# Nanobody Recognition of an Actinomycete PIN Domain

The target was a PIN domain-containing protein from Actinomycetes.

Target sequence: MRNVIFLDTSVVCNIIPVPGLDQNSEEIKLEMANQMKSGTDFILPITTVIETGNHIAQVPNGDLRRTTAERFRSTLQMVIEGKAPWILHDIPWDKDFLMRFLAGAGTGSTYVEHATSQVGAGDLCILTEREQYADRTGINAGIWTLDRGLDAYNL

Starting nanobody, numbered sequentially rather than by an antibody scheme: QVQLQESGGGLVQPGGSLRLSCAASGRDSSLNALSWFRQAPGKEREFVAVAIKFPEITFYADSVQGRFTVSRDDAKNTVYLQMNSLKPEDTAVYYCAIIPFTGSRRRAEYWGQGTQVTVSA

The predicted pose of the binder on its target:
Amino acid sequence: MRNVIFLDTSVVCNIIPVPGLDQNSEEIKLEMANQMKSGTDFILPITTVIETGNHIAQVPNGDLRRTTAERFRSTLQMVIEGKAPWILHDIPWDKDFLMRFLAGAGTGSTYVEHATSQVGAGDLCILTEREQYADRTGINAGIWTLDRGLDAYNL
Amino acid sequence: QVQLQESGGGLVQPGGSLRLSCAASGRDSSLNALSWFRQAPGKEREFVAVAIKFPEITFYADSVQGRFTVSRDDAKNTVYLQMNSLKPEDTAVYYCAIIPFTGSRRRAEYWGQGTQVTVSA
């Protein structure tokens, strides 16, 4: 049985690590190692890349900002080359994606209801990608997050 | 073109320690996941440990967890395996290799020639 987990920004920030967002780095790296031993595949969503990049750009110390960006670049390059344990999920940004996003990605609440309750669009995009992944593959992937709001949708 | 050369094997008593080295050459991106495998006589080659650079992750086979430590010196393109609390069942030829993360089959590549570790009273 193949196990698949979507990585959110809170997890990736701990792994790079991003200064100021890395307080659980040792724990998160250990858990990733354990999941890899069990044969888990990790999916890196585009919204996680965007949000991690935004956090890096806000690191106050210029030297740390530069070296953190370099580590992130190197990690993404290894993902591109198939030499890191994270997988790209080629999801078209199209009508079907936006229709699922607006309908709430199968959560029972619409985008408007989620936004009204202060749930971020990035979180809903991850849920939308997971819904499309399940439709394409039949696999109900997990979401690995430190955010309790997003964690509520891990079946 | 990746080339790997192991060294540091030898004879040691149970409970002893050894440190293996693997000198690597190749493009930096080809050396992202440097690993150790071992093969005891008459047995299949088995995974021991891996040190991934980007993202920075290490992990170990259950049989060596807590006793072995893998580390890298990227300036020298070298990976090390520190083996403590050695047991007779650790006796094997130890190989350095690269683990790709593509495809459904995880076949290690670019094997070194191996270095013998013998643990006996």

All structures and outcomes described here were computed, and none has been confirmed by experiment.

## Round 1: Phe59Asp

The CDR2 mutation Phe59Asp was predicted to weaken binding greatly. In the parent sequence, the aromatic ring had rested against Ala33, Met36 and Lys37 on a target helix; with aspartate, the complex could not be modelled reliably. A short, charged side chain was probably a poor cover for this largely nonpolar surface, even with a lysine nearby. Phe59 was retained.

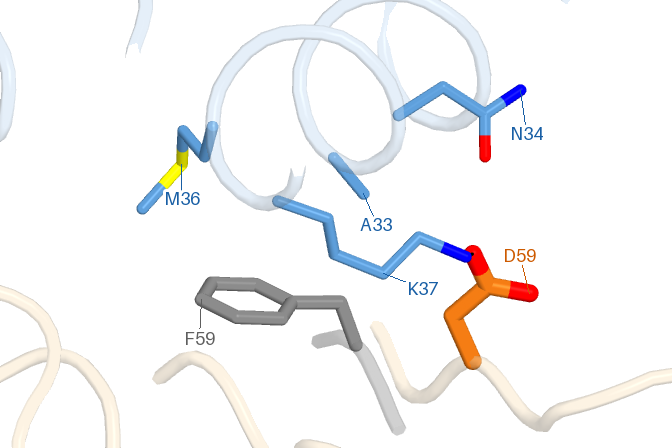
Phe59Asp beside target Ala33, Met36 and Lys37, with the old side chain in gray, the new one in orange and target residues in blue. Here and below, any dashes link polar atoms that lie close in one sampled model; only those that persist from model to model count as bonds in the text.

## Round 2: Ile52Leu

Ile52Leu, also in CDR2, underperformed the parent sequence in silico and was dropped. Isoleucine had touched both Met36 and Pro85 of the target, whereas leucine reached only Pro85. Nearby, the binder's Glu56 lost its salt bridge to target Lys29. The two isomers are similarly hydrophobic, so the position of the branch may have affected how the loop settled.

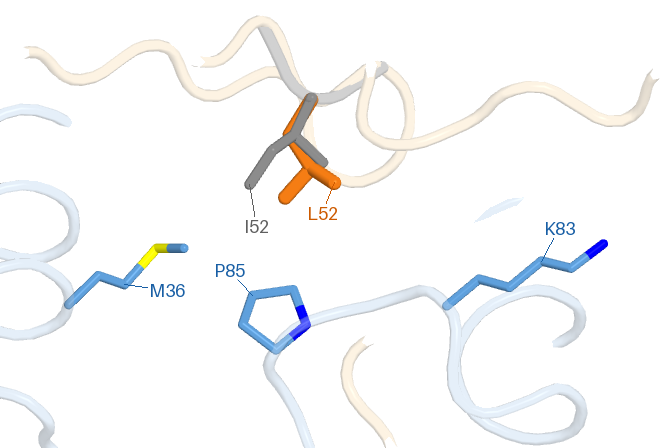
Ile52Leu with target Met36, Lys83 and Pro85.

## Round 3: Asn32Ser/Pro55Val

Asn32Ser/Pro55Val scored far below the parent sequence and was discarded. In CDR1, Asn32 had lain against target Met78 and hydrogen-bonded to the backbone of Lys83. In CDR2, Pro55 had nestled among target Ile15, Thr75, Pro85 and Trp86. The variant yielded no trustworthy binding geometry. Serine's shorter reach or the loss of proline's backbone constraint could have been responsible.

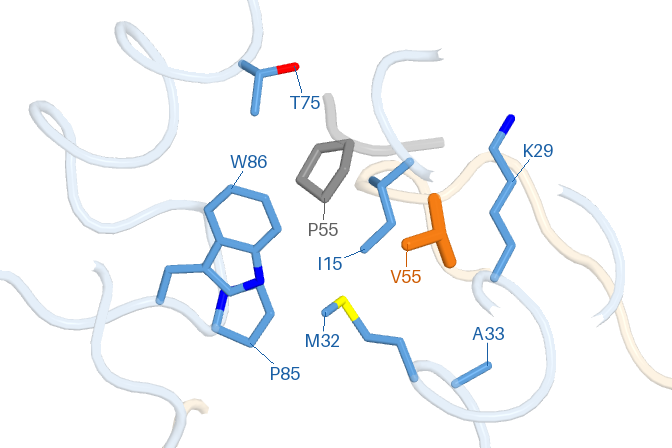
Pro55Val among target Ile15, Thr75, Pro85 and Trp86.

## Round 4: Pro55Leu/Ile57Met

With Pro55Leu/Ile57Met, the nanobody was expected to be a much weaker binder, and the parent sequence stood. Ile57 had covered target Lys29, Met32 and Ala33, next to the site holding Pro55, but the variant's placement was too uncertain to assign contacts. Both replacements were hydrophobic and more flexible, suggesting that nonpolar character alone was insufficient in this part of CDR2.

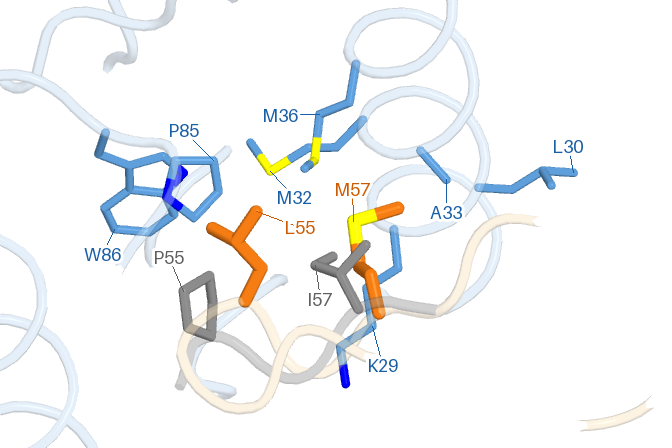
Pro55Leu/Ile57Met, laid onto the earlier design's pose, near target Lys29, Met32, Ala33, Pro85 and Trp86.

## Round 5: Phe54Tyr/Thr102Gln

Phe54Tyr/Thr102Gln outperformed the starting design in silico and became the parent sequence. In CDR2, Tyr54 kept the ring's contacts with target Ser74 and Thr75, though not with Arg71, which also lost its salt bridge to the binder's Glu56. In CDR3, Thr102 had simply touched target Gly82, whereas Gln102 formed a backbone-to-backbone hydrogen bond with it. That bond may have helped, as may a more polar ring beside the target's hydroxyl groups, but neither mutation was tested alone.

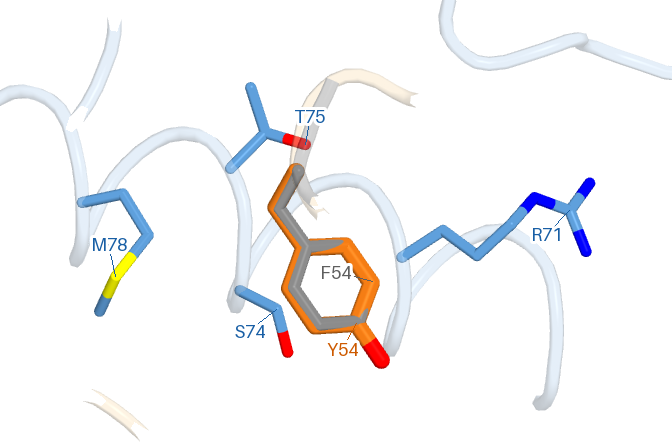
Phe54Tyr beside target Arg71, Ser74, Thr75 and Met78.

## Round 6: Tyr54Lys

Tyr54Lys was predicted to weaken binding, so tyrosine stayed. The lysine hydrogen-bonded to target Ser74 and lay against Met78, but gave up the contact with Thr75. The added bond apparently could not compensate for replacing a flat ring with a flexible chain, whose positive charge may also have been unwelcome near target Arg71.

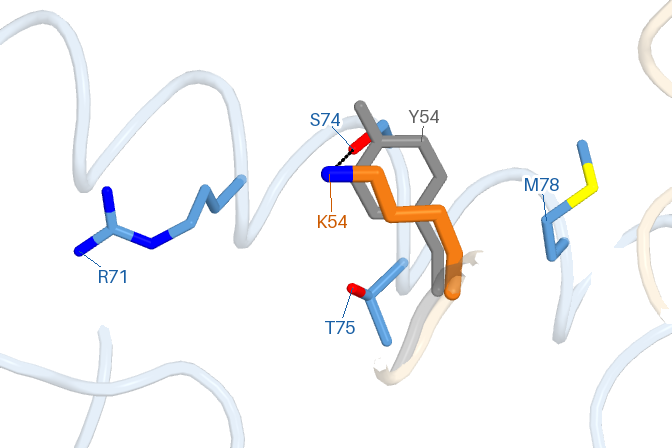
Tyr54Lys with target Arg71, Ser74, Thr75 and Met78.

## Round 7: Tyr54Trp/Arg106Tyr

The pair Tyr54Trp/Arg106Tyr fell far below the parent sequence in silico and was rejected. Tryptophan spread over target Ile15, Ile16, Thr75 and Met78 and hydrogen-bonded to Thr75, while the binder's Ser29 and Asn32 lost their hold on Met78. In CDR3, Tyr106 kept arginine's hydrogen bond to the target's Met36 backbone, but neither the bond to Thr40 nor the salt bridge to Asp41. The bulky indole may have displaced its neighbors, although its effect could not be separated from that of Arg106Tyr.

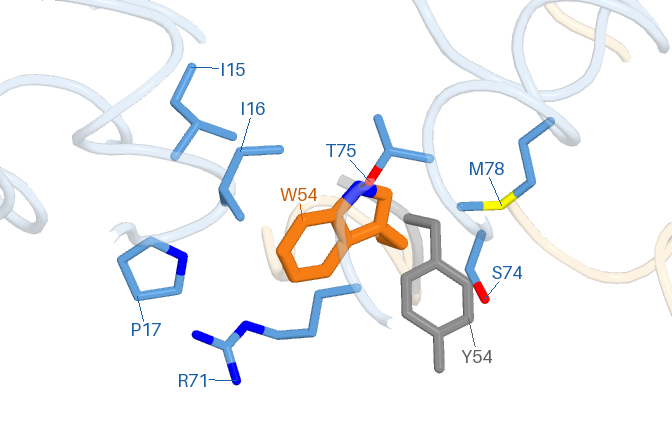
Tyr54Trp near target Ile15, Ile16, Ser74, Thr75 and Met78.

## Round 8: Ile52Leu

Made again in the updated parent sequence, Ile52Leu scored about level with it and was not adopted. Leucine once more touched target Pro85 and missed Met36. In CDR3, Ser104 gained a backbone hydrogen bond to target Asp41, while Gln102 lost its bond to Gly82. The cost of leucine thus seemed to depend on the surrounding sequence.

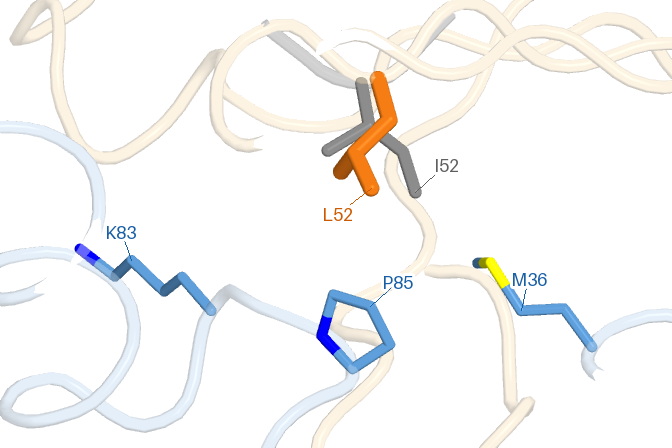
Ile52Leu in the updated parent sequence, with target Met36, Lys83 and Pro85.

## Round 9: Ile52Thr/Ser104Arg

The Ile52Thr/Ser104Arg variant was expected to be a weaker binder and was set aside. The smaller, polar threonine held neither Met36 nor Pro85 of the target. Ser104 had only grazed target Arg2 and Asp41, and arginine there brought a positive charge close to Arg2. Lost hydrophobic contact and electrostatic repulsion were both plausible causes.

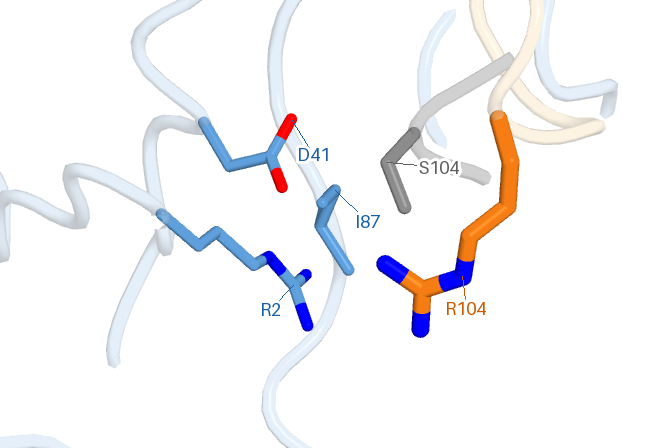
Ser104Arg near target Arg2, Asp41 and Ile87.

## Round 10: Pro100Arg

Pro100Arg, in CDR3, was predicted to strengthen binding and was carried forward. Proline had made a backbone-to-backbone hydrogen bond with target Lys83; arginine instead bonded to the backbone of Glu81, despite bringing its charge near Lys83. The binder's Ser29 switched its hydrogen bond from Glu81 to Lys83, and Ser104 engaged target Gly39, while Ile52 and Phe101 drew away from Met36. The benefit may have come from the new bond, from a loop freed of proline's constraint, or from both.

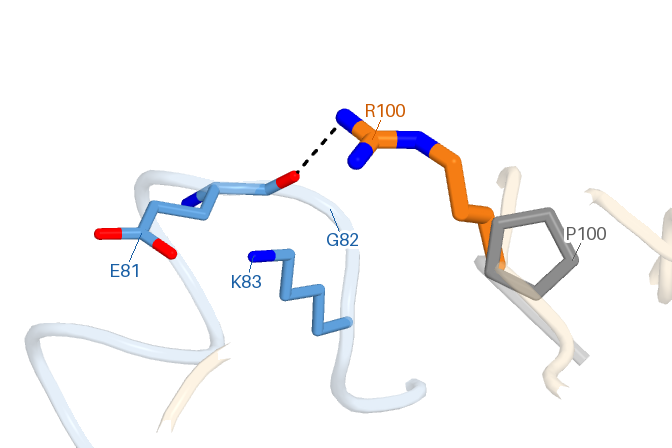
Pro100Arg beside target Glu81, Gly82 and Lys83.

## Round 11: Ser104Asp

Ser104Asp scored below the parent sequence, which was kept. Serine had by then come to lie against target Gly39, hydrogen-bonding to its backbone and to Asp41. Aspartate lost these interactions and merely leaned on target Arg2. Flanked by Arg2 and Asp41, this position probably suited a small, neutral hydroxyl better than a charge of either sign.

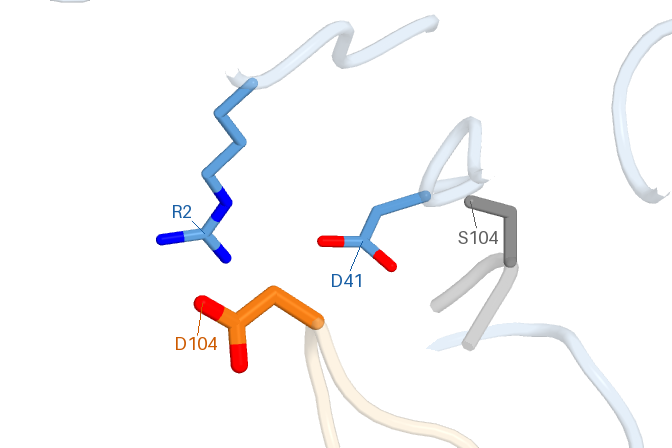
Ser104Asp with target Arg2 and Asp41, the old binder laid onto the new pose.

## Round 12: Ser30Thr

Predicted binding was essentially unchanged by Ser30Thr in CDR1, and the mutation was not taken up. Serine had only brushed target Lys83, and threonine made no persistent contact. At the rim of the interface, an extra methyl group evidently had little to gain or disturb.

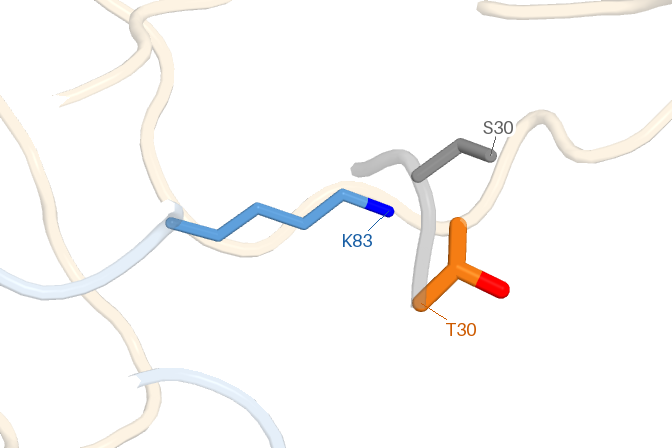
Ser30Thr near target Lys83.

## Round 13: Ser29Ala

Ser29Ala performed on a par with the parent sequence in silico, and serine remained. This CDR1 residue had touched target Met78 and made a backbone hydrogen bond to Lys83, neither of which persisted with alanine. Those contacts therefore appeared to contribute little, despite looking useful in the model.

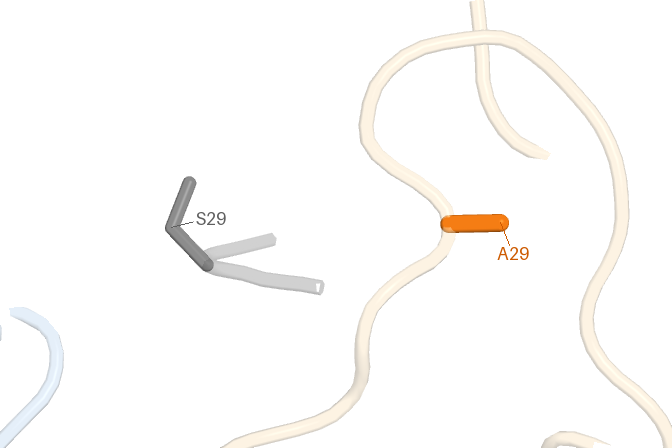
Ser29Ala, with the old binder laid onto the new pose and no target residue close enough to draw.

## Round 14: Ser29Arg/Gly103Ser

Ser29Arg/Gly103Ser underperformed in silico and was abandoned. Arg29 found no lasting partner, and Ser103, like the glycine before it, only skimmed target Asp41 and Ile87. The binder's Asp28 gained a salt bridge to target Lys83, but Arg100 lost its hydrogen bond to Glu81 and Ser104 left Gly39. Since the contacts of Ser29 had seemed dispensable, the arginine's bulk or charge, or the loss of glycine's flexibility in CDR3, offered likelier explanations.

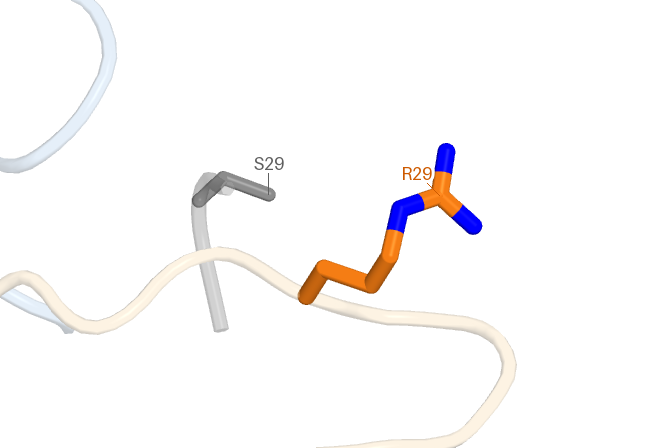
Ser29Arg, with the old binder laid onto the new pose and no target residue within drawing range.

## Round 15: Arg106Leu

Arg106Leu gave what was expected to be a stronger binder, and it became the parent sequence. Arg106 had already lost its earlier salt bridge to target Asp41, and neither it nor leucine contacted the target steadily. The binder's Ser104 gained contact with target Met36 and a hydrogen bond to the Thr40 backbone, while Pro55 traded Thr75 for Pro85. The effect was presumably indirect, perhaps a resettling of CDR3, and no contact of the leucine itself explained it.

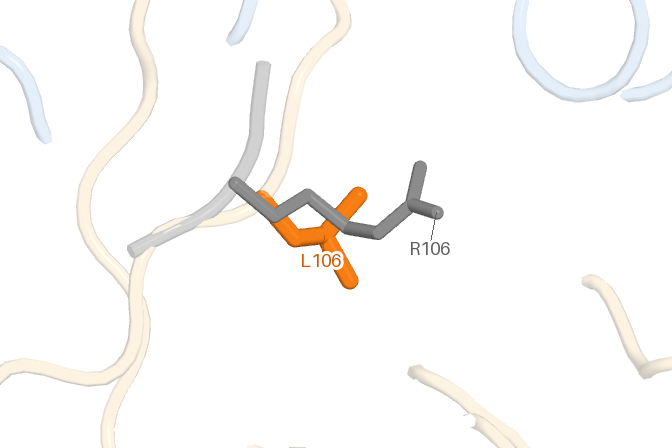
Arg106Leu, with no target residue near enough to be shown.

## Round 16: Pro55Tyr

Pro55Tyr was predicted to weaken binding, and proline was retained. Tyrosine kept the contacts with target Ile15, Pro85 and Trp86 and added Met32, Thr75 and Ala84. Its neighbors, however, lost ground: Ile52 left target Pro85, and Tyr54 left Arg71 and Thr75. Together with the earlier valine and leucine variants, this suggested that proline's compact, rigid ring positioned the surrounding loop.

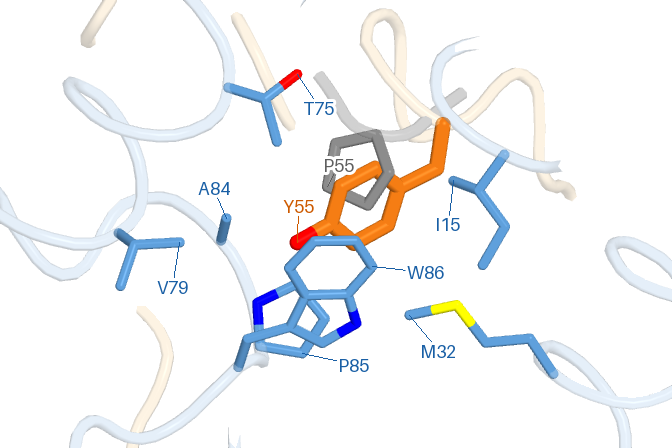
Pro55Tyr among target Ile15, Met32, Thr75, Ala84, Pro85 and Trp86.

## Round 17: Arg105Met

Arg105Met, in CDR3, scored much the same as the parent sequence and was not kept. Arginine had placed its charge near target Arg2, and methionine removed that apparent conflict without forming a stable contact. The repulsion was probably weak, as it often is between mobile side chains that can turn toward water.

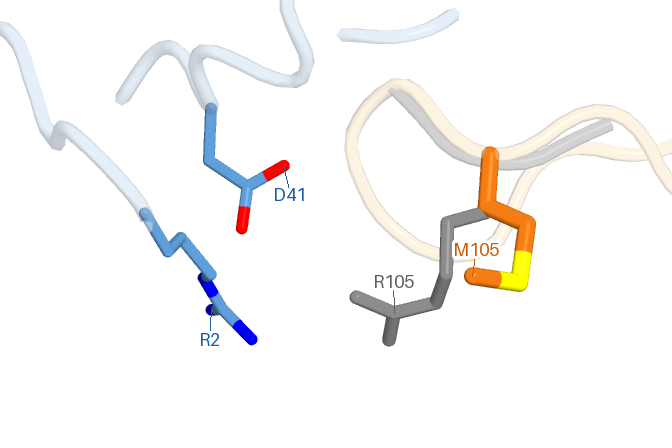
Arg105Met near target Arg2 and Asp41.

## Round 18: Pro55Asn/Arg100Gln

For Pro55Asn/Arg100Gln, much weaker binding was predicted, leaving the parent sequence in place. Asparagine made only glancing contact with target Ile15, Lys29 and Met32, abandoning Pro85 and Trp86, and the binder's Tyr54 slid from Arg71 and Ser74 toward Ala84. Gln100 rested against target Lys83 without arginine's hydrogen bond to Glu81. A polar amide was probably ill suited to proline's hydrophobic site, but either mutation could have contributed.

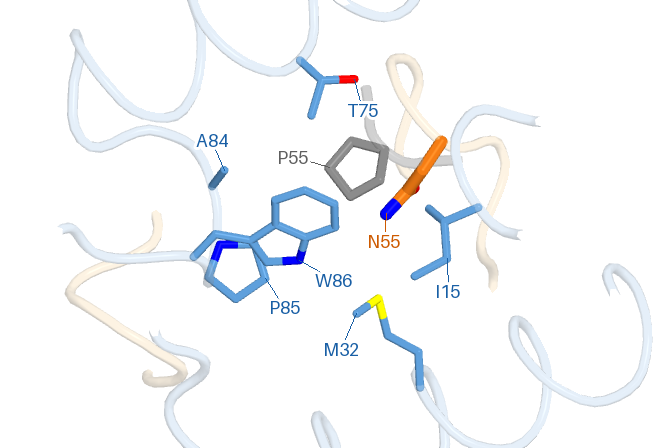
Pro55Asn with target Ile15, Met32, Pro85 and Trp86.

## The final design

The best design, reached in round 15, carried Phe54Tyr/Pro100Arg/Thr102Gln/Arg106Leu. It scored far above the starting nanobody, and its interface was modelled with confidence.

Final sequence: QVQLQESGGGLVQPGGSLRLSCAASGRDSSLNALSWFRQAPGKEREFVAVAIKYPEITFYADSVQGRFTVSRDDAKNTVYLQMNSLKPEDTAVYYCAIIRFQGSRLRAEYWGQGTQVTVSA

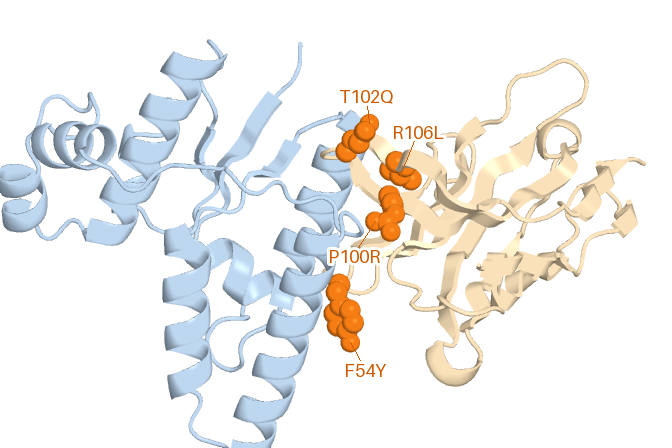
The final complex, with the target in pale blue, the binder in pale orange and side chains that differ from the start as orange spheres.

## What the predictions favored

The predictions favored a closely fitted, largely hydrophobic CDR2. Position 59 called for a nonpolar ring over target Ala33, Met36 and Lys37, and position 55 for proline against Ile15, Pro85 and Trp86. A branched aliphatic residue, preferably isoleucine, suited position 52 between target Met36 and Pro85. A single aromatic ring suited position 54 along the target's Arg71–Thr75 helix, and Ile57 covered Lys29, Met32 and Ala33.

Polar contacts bordered this core. The binder's Glu56 and Asp62 paired with target Lys29 and Lys37, respectively, while Asn32 bonded to the Lys83 backbone; none was tested in isolation. In CDR3, the predictions favored arginine at 100 for its reach to the target's Glu81 backbone, and a small, neutral serine at 104 beside Thr40 and Asp41. The unvaried Phe101 lay across target Lys83, Ala84 and Pro85. Leucine was preferred at 106 for apparently indirect reasons, whereas positions 29, 30 and 105 tolerated alanine, threonine and methionine, respectively.

The changes to avoid, according to the predictions, were aspartate at 59, lysine at 54, a charge at 104 and any tested replacement of Pro55. Larger aromatic side chains in CDR2 also warranted caution, because their extra contacts came with losses for neighboring residues.